Working a Mixed Site: Designing a Minibinder for a PqqD Family Protein

The target is a PqqD family protein from an Actinomycetes bacterium. Its binding site poses a mixed chemical problem. Greasy residues such as Leu42, Met59 and Leu77 want to be covered. An edge strand, running roughly from Asn30 to Leu35, offers backbone groups that want hydrogen-bonding partners. Charged residues, among them Arg16, Glu19, Arg31 and Glu84, want opposite charges. One small protein of 71 residues has to answer all three demands.

No laboratory measurement of binding enters this handout; every structure and every effect described is a computed prediction.

Target sequence: MPGVPDVRPNPEVVFRRLEDEGVLVHLGTNRIYSLNRTGARLWELVAAGHGRSEVKEEMLSEFDVTEQQLEREIETLVSSLLDEGLFTVASSR

Starting binder sequence: SRSFSLSVDKNIKISGNFNKAVIKAIIAVLDEPSISEKSKKSFIANVEKFLKEGGKDKEALLDYIENFIAQ

Folding the sequences together gives this model.
Amino acid sequence: MPGVPDVRPNPEVVFRRLEDEGVLVHLGTNRIYSLNRTGARLWELVAAGHGRSEVKEEMLSEFDVTEQQLEREIETLVSSLLDEGLFTVASSR
Amino acid sequence: SRSFSLSVDKNIKISGNFNKAVIKAIIAVLDEPSISEKSKKSFIANVEKFLKEGGKDKEALLDYIENFIAQ
Repeated sequence: MPGVPDVRPNPEVVFRRLEDEGVLVHLGTNRIYSLNRTGARLWELVAAGHGRSEVKEEMLSEFDVTEQQLEREIETLVSSLLDEGLFTVASSR
Repeated sequence: SRSFSLSVDKNIKISGNFNKAVIKAIIAVLDEPSISEKSKKSFIANVEKFLKEGGKDKEALLDYIENFIAQ
């Protein structure tokens, strides 16, 4: 059982990458959010349909970070995005 | 190390609530190919600053957006 549920972008959220950062606009709540470079990359990988292990592998190859630290940071960001309704829980199948 | 040596960051900012017309106008700026990504970043930062400073006047915000697009 995964420690972080499989997630997908909420279809009511618009994402745009601006240089190395990201902007999220939630059309249902009319809120605007910013993601730093690493958060924007995580969003893009999830939006492309990658699962948790693929997201972790890709980000380990792109950023100078330990696997343990990356796993903790992913868990924290995903939880925050779920709490804000920016991610929703996806079917694992 | 490159600037990528930092941990995955949770810089999620909650800017505030506006009606759909303002939101659509913001997205129109983000989707405008003639506006550079640097200018779009400045635009978003200004919108977030306006909302964080308690700005609730959507007519003032729409006026800013219209003037930004006209440049």

In the starting model, binder Phe4 rests on target Phe63, binder Asp31 pairs with target Arg16, and binder Lys41 pairs with target Glu19. Each design below is compared with the best design so far.

1. Problem: What happens with glutamate in place of Asp31, asparagine in place of Lys38 and alanine in place of Val47? In helix 1, Asp31 forms a salt bridge with target Arg16. In helix 2, Lys38 only grazes target Glu19, and Val47 has no lasting contact with the target.
Solution: Predicted binding is weaker, and the best design so far stays as it was. The model gives no trustworthy placement for the new side chains, so contacts cannot explain the result. Glutamate keeps the charge of aspartate but is longer; whether that matters here cannot be separated from the other two substitutions.

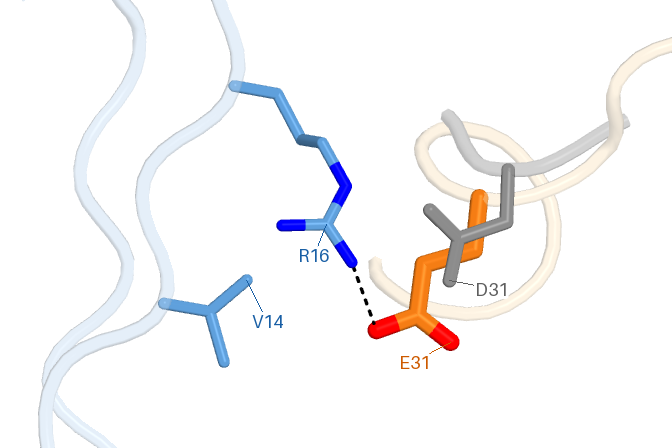
Glutamate in place of binder Asp31, with the old side chain gray, the new one orange and target Val14 and Arg16 blue. The close-ups each come from a single predicted structure, whose polar contacts are dashed; a bond that most other predictions lack is treated as absent in the text.

2. Problem: What do phenylalanine in place of Leu6, glutamine in place of Asn17 and lysine in place of Ala60 do? Leu6, in the first loop, lightly meets target Thr38. Asn17, in a later loop, and Ala60, in helix 3, have no steady target contact.
Solution: Predicted binding is stronger, and all three substitutions are carried forward. Phe6 now covers target Thr38, Phe63, Val65, Leu70 and Glu73, while Gln17 hydrogen-bonds to the backbone of Thr29 and lies against Asn30 and Arg31. Lys60 still touches nothing on the target. The whole binder also shifts, and Phe4 gains backbone pairing with target Glu62. A larger aromatic ring probably helps fill the greasy site, though the trio was tested together.

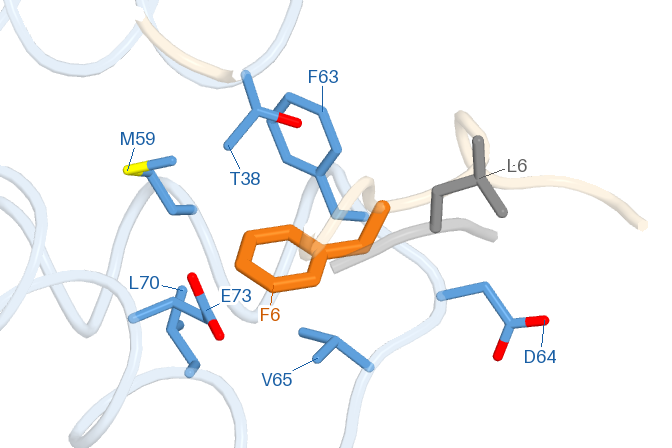
Phenylalanine in place of binder Leu6, near target Thr38, Met59, Phe63, Asp64, Val65, Leu70 and Glu73.

3. Problem: Can the binder take asparagine in place of Asp9, lysine in place of Ile14 and proline in place of Ile26? In strand 1, Asp9 sits at the edge of target Asn36 and Ile14 lies on target Arg31 and Tyr33. In helix 1, Ile26 covers target Ile32.
Solution: Predicted binding is far weaker, so none of these is kept. No reliable arrangement emerges from the model. Proline inside a helix tends to disrupt it, which is a plausible cause, but the three substitutions are not separated.

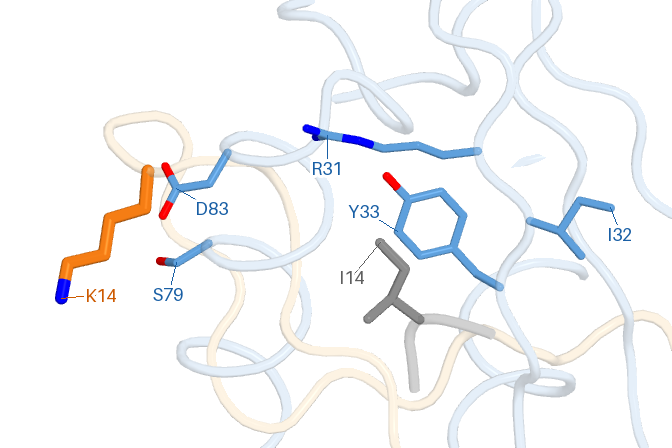
Lysine in place of binder Ile14, the variant laid onto the earlier design's pose, with target Arg31, Ile32, Tyr33, Ser79 and Asp83.

4. Problem: How does the site respond to tryptophan in place of Phe6, lysine in place of Ile14 and threonine in place of Ser15? Phe6 covers the greasy patch described above, and Ile14 lies on target Arg31 and Tyr33. Ser15 pairs backbone to backbone with target Ile32 and hydrogen-bonds to Ser34.
Solution: Predicted binding is about the same, and the earlier design is retained. Trp6 reaches Met59 but gives up Phe63 and Val65. Lys14 sits near the like charge of Arg31 yet forms a salt bridge with Glu84. Thr15 keeps its backbone pairing but loses the bond to Ser34, and Val8 lets go of Gln69 and Glu73. Gains and losses may roughly cancel.

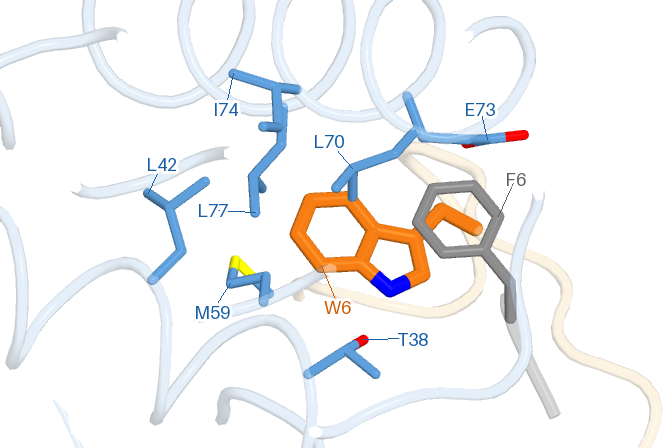
Tryptophan in place of binder Phe6, the old binder laid onto the new pose, with target Thr38, Leu42, Met59, Leu70, Glu73, Ile74 and Leu77.

5. Problem: What follows from glutamate in place of Phe18, leucine in place of Ile26 and methionine in place of Lys40? Phe18, in a loop, pairs through its backbone with target Asn30 and rests on Ile32. Ile26 also covers Ile32, and Lys40, in helix 2, lies along target Leu18.
Solution: Predicted binding is much weaker, and the best design so far is unchanged. The new contacts cannot be read with confidence, so the model does not show which of the three substitutions does the damage.

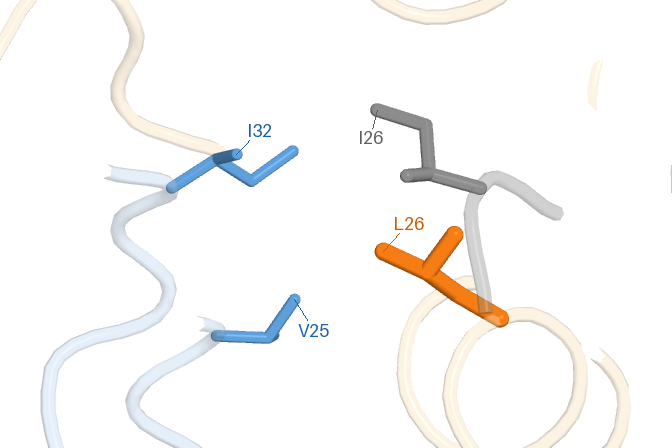
Leucine in place of binder Ile26, with target Val25 and Ile32.

6. Problem: What if leucine stands in place of Phe6 and asparagine in place of Gln17? Phe6 spans five target residues from Thr38 to Glu73. Gln17 hydrogen-bonds to the backbone of target Thr29 and touches Asn30 and Arg31.
Solution: Predicted binding is weaker; neither substitution is adopted. Leu6 meets only Thr38, and Asn17 has no lasting contact. Phe4 also loses its hold on Arg37 and its backbone pairing with Glu62 and Asp64. The smaller, non-aromatic leucine likely covers too little, although the share owed to Asn17 is unknown.

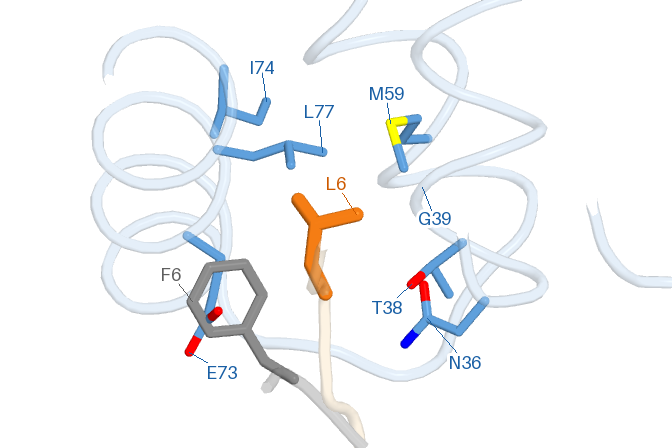
Leucine in place of binder Phe6, the old binder laid onto the new pose, with target Asn36, Thr38, Gly39, Met59, Glu73, Ile74 and Leu77.

7. Problem: Does helix 2 need its acid at position 37, or will threonine in place of Glu37 serve? Glu37 lies on target Leu18 and hydrogen-bonds to the backbone of Glu19.
Solution: Predicted binding barely changes, and Glu37 remains in the best design so far. Thr37 loses the hydrogen bond but still rests on Leu18 and Glu19, which may be enough to compensate. Elsewhere, Ile14 drops its contact with Arg31.

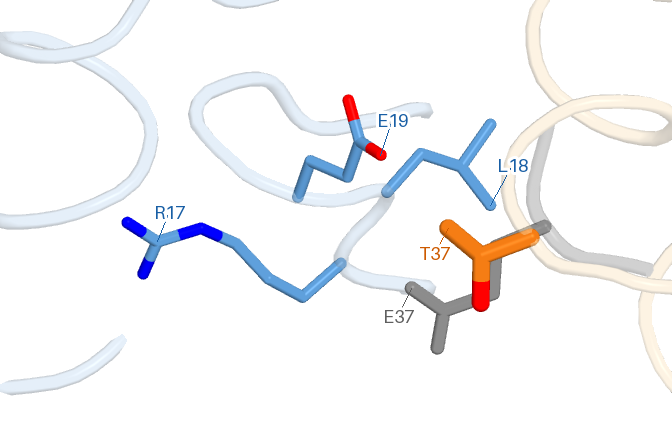
Threonine in place of binder Glu37, with target Arg17, Leu18 and Glu19.

8. Problem: What do arginine in place of Glu37 and methionine in place of Lys41 do to the same helix? Glu37 has the contacts just described. Lys41 lies on target Leu18 and Glu19 and forms salt bridges with Glu19, Asp20 and Glu21.
Solution: Predicted binding is far weaker, and both substitutions are dropped. The new placement is too uncertain to interpret. Methionine carries no charge to pair with those three acids, a likely loss, but the effect of Arg37 is not isolated.

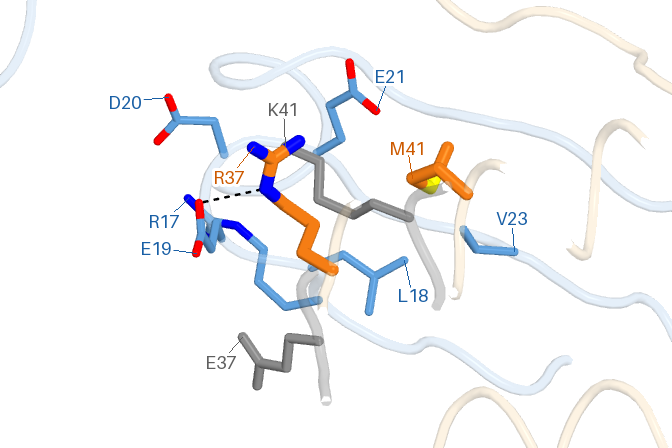
Methionine in place of binder Lys41 and arginine in place of Glu37, with target Arg17, Leu18, Glu19, Asp20, Glu21 and Val23.

9. Problem: Is there room for methionine in place of Gly16? This loop glycine has no side chain, and its backbone pairs with that of target Ile32.
Solution: Predicted binding is weaker, so Gly16 stays. Met16 only brushes Asn30, Arg31 and Ile32, and the backbone pairing is gone. Nearby, Ile14 leaves Arg31, Ser15 loses its bond to Ser34, and Lys20 loses its bond to the backbone of Leu27. The added bulk probably disturbs this close backbone contact.

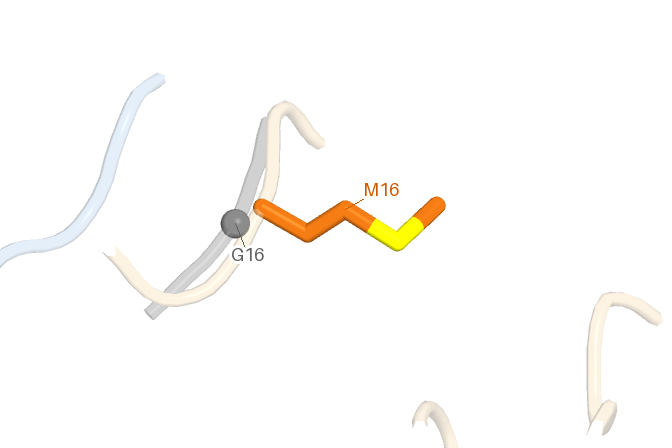
Methionine in place of binder Gly16, with no target residue close enough to be drawn.

10. Problem: Can a more polar side chain work in strand 1, with threonine in place of Ile12? Ile12 covers target Tyr33, Leu35 and Leu77.
Solution: Predicted binding is weaker, and Ile12 is retained. The binder shifts, leaving Thr12 against Ile32 alone. Phe6 gains Met59 and Ile14 gains Ile32, but Lys13 now faces the like charge of Arg31, and Phe4 loses Arg37 and its backbone pairing. Threonine is smaller and more polar, so it probably suits this greasy surface less well.

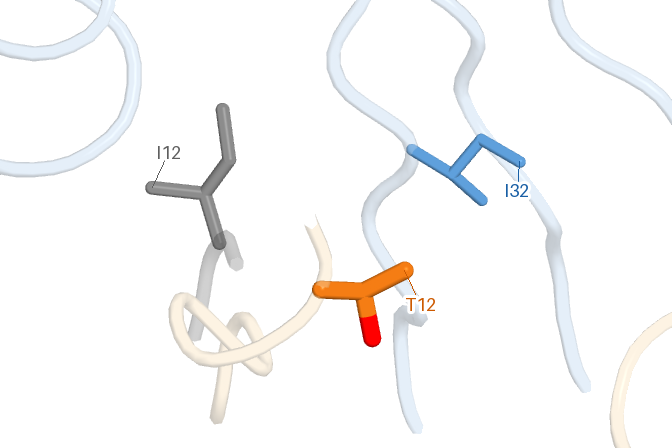
Threonine in place of binder Ile12, the old binder laid onto the new pose, with target Ile32.

11. Problem: What do tyrosine in place of Phe4 and histidine in place of Phe18 change? Phe4 rests on target Arg37 and Phe63 and pairs through its backbone with Glu62 and Asp64. Phe18 pairs with Asn30 and covers Ile32.
Solution: Predicted binding is about the same, and neither substitution is taken up. After a shift, Tyr4 rests on Val65 and His18 has no steady contact. The backbone of Ser5 gains hydrogen bonds to Asn36 and Thr38, while Phe6 trades Phe63 and Val65 for Met59. These exchanges may balance.

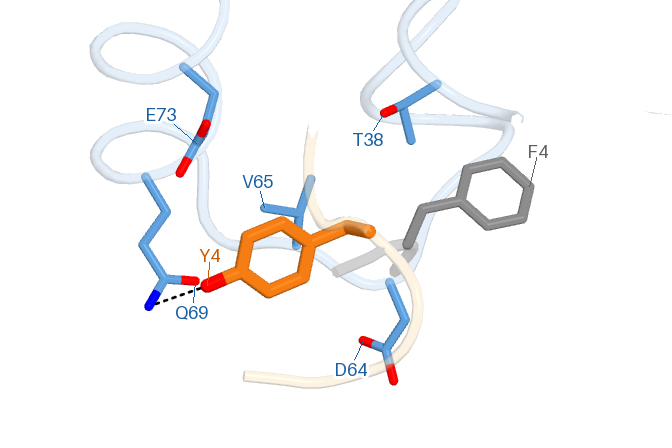
Tyrosine in place of binder Phe4, the old binder laid onto the new pose, with target Thr38, Asp64, Val65, Gln69 and Glu73.

12. Problem: What is the effect of lysine in place of Ala28, aspartate in place of Glu37 and asparagine in place of Lys58? Ala28 and Lys58 do not touch the target. Glu37 lies on Leu18 and hydrogen-bonds to the backbone of Glu19.
Solution: Predicted binding is stronger, and all three substitutions join the best design so far. Yet Asp37 makes the same contacts as Glu37, and Lys28 and Asn58 still make none. The contacts do not explain the gain.

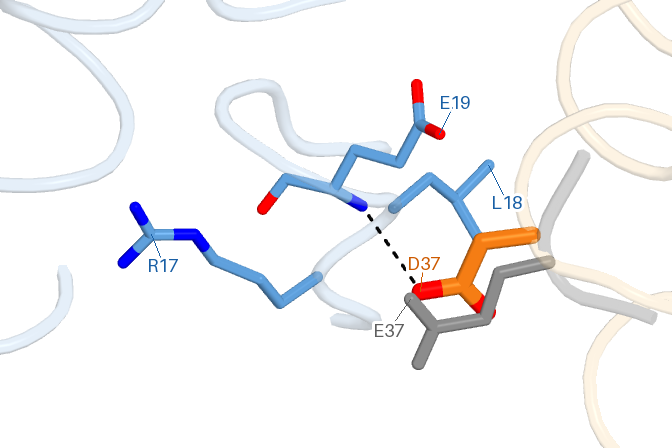
Aspartate in place of binder Glu37, with target Arg17, Leu18 and Glu19.

13. Problem: Does the loop need its aromatic ring, or can asparagine stand in place of Phe18? Phe18 pairs backbone to backbone with target Asn30 and covers Ile32.
Solution: Predicted binding is stronger, and Asn18 is carried forward. Asn18 itself holds nothing on the target. The binder shifts: backbone hydrogen bonds form from Phe4 to Gln69 and from Ser5 to Asn36 and Thr38, at the cost of Ser3 on Phe63, Ile12 on Tyr33 and Ile14 on Arg31. The gain plausibly comes from this resettling rather than from any contact by Asn18.

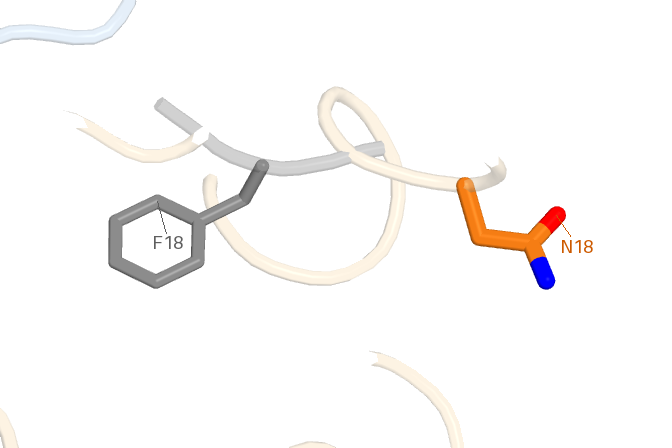
Asparagine in place of binder Phe18, the old binder laid onto the new pose, with no target residue close enough to be drawn.

14. Problem: How much greasy bulk is needed, given valine in place of Phe4, glycine in place of Ile12 and methionine in place of Ile23? Phe4 now covers Thr38, Met59, Phe63, Val65, Leu70 and Glu73. Ile12 pairs with and covers Ile32, and Ile23, in helix 1, lies on Val25, Asn30 and Ile32.
Solution: Predicted binding is weaker, and the three originals stay. Val4 keeps only Thr38, Val65 and the backbone bond to Gln69. Gly12 keeps its backbone pairing without side-chain cover, and Met23 touches just Asn30. Lost greasy coverage is the likely reason, with no way to divide the blame.

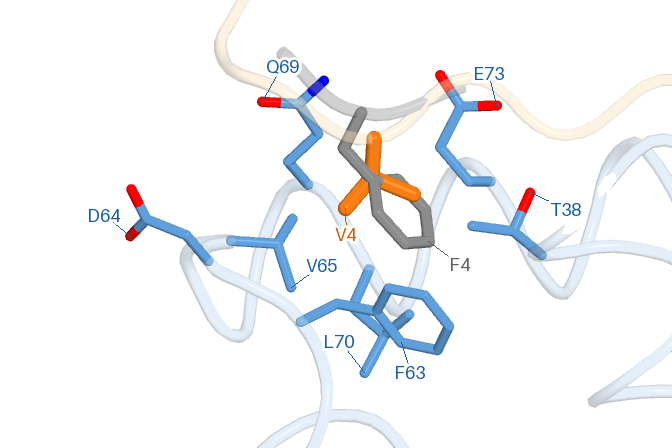
Valine in place of binder Phe4, with target Thr38, Phe63, Asp64, Val65, Gln69, Leu70 and Glu73.

15. Problem: Which charge suits strand 1, and what do glutamate in place of Lys10 and leucine in place of Ile44 do? Lys10 lies on target Tyr33 and forms a salt bridge with Glu84. Ile44, in helix 2, has no steady contact.
Solution: Predicted binding is stronger, and both substitutions are carried forward. Glu10 forms a salt bridge with Arg31 and still touches Tyr33, despite the like charge of Glu84 nearby. Leu44 rests on Val23. Asn11 gains a bond to the backbone of Ser34, and Lys38 meets Glu19, while Leu30 leaves Arg16. The new charge pair and added greasy contact may both help.

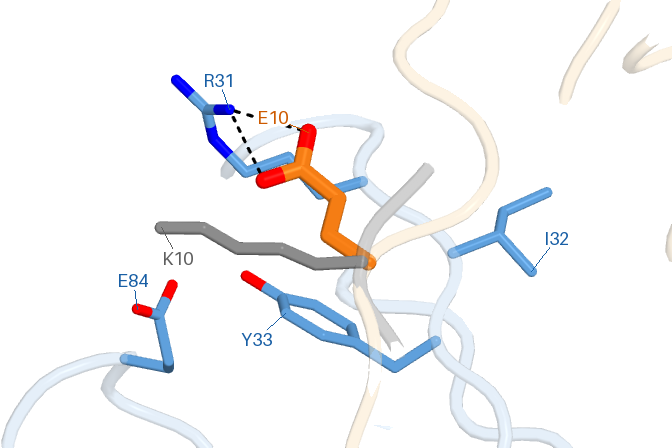
Glutamate in place of binder Lys10, with target Arg31, Ile32, Tyr33 and Glu84.

16. Problem: What do arginine in place of Glu10, glutamate in place of Ile27 and phenylalanine in place of Leu30 bring? Glu10 pairs with Arg31. In helix 1, Ile27 covers target Val25, and Leu30 lightly meets Arg16, Leu18, Val23 and Val25.
Solution: Predicted binding is far weaker, and none is kept. Arg10 touches only Tyr33, and Glu27 and Phe30 touch nothing steadily. The binder shifts, Val8 loses Leu77 and Leu81, and Asn11 loses its backbone pairing with Ile32. Arginine cannot form a salt bridge with Arg31, and a charged Glu27 suits greasy Val25 poorly; either could contribute.

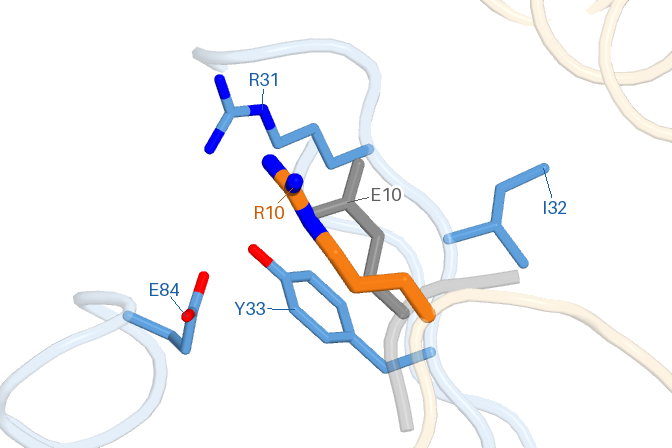
Arginine in place of binder Glu10, with target Arg31, Ile32, Tyr33 and Glu84.

The overall best is the design reached with Glu10 and Leu44, which also carries Phe6, Gln17, Asn18, Lys28, Asp37, Asn58 and Lys60. Its predicted binding is far stronger than that of the starting design.

Final binder sequence: SRSFSFSVDENIKISGQNNKAVIKAIIKVLDEPSISDKSKKSFLANVEKFLKEGGKDNEKLLDYIENFIAQ

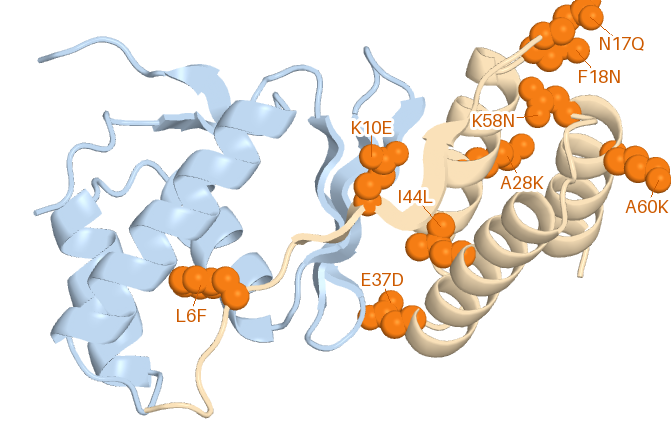
The whole final complex, with the target pale blue, the binder pale orange and the side chains that differ from the start shown as orange spheres.

What this target wants from a binder

The predictions favor large greasy side chains at the front of the binder. Position 6 is best served by an aromatic: phenylalanine does well, tryptophan holds level in a mixed set, and leucine looks too small. Phenylalanine also suits position 4, where tyrosine is tolerated alongside another change. Isoleucine is favored at position 12, since threonine alone weakens predicted binding. On helix 1, isoleucines 23, 26 and 27 cover Val25 and Ile32; proline or a charge there appears only in much weaker sets, so both are best avoided.

Along the target's edge strand, the binder's backbone does much of the work. Keep Gly16 small, and prefer asparagine to phenylalanine at position 18.

Charges should answer their neighbors: an acid at position 10 for Arg31, Asp31 for Arg16, and Lys41 for Glu19 and Glu21. Position 37 is more forgiving, accepting glutamate, aspartate or threonine, while arginine is doubtful. Where substitutions were tested together, these lessons remain leads rather than proofs.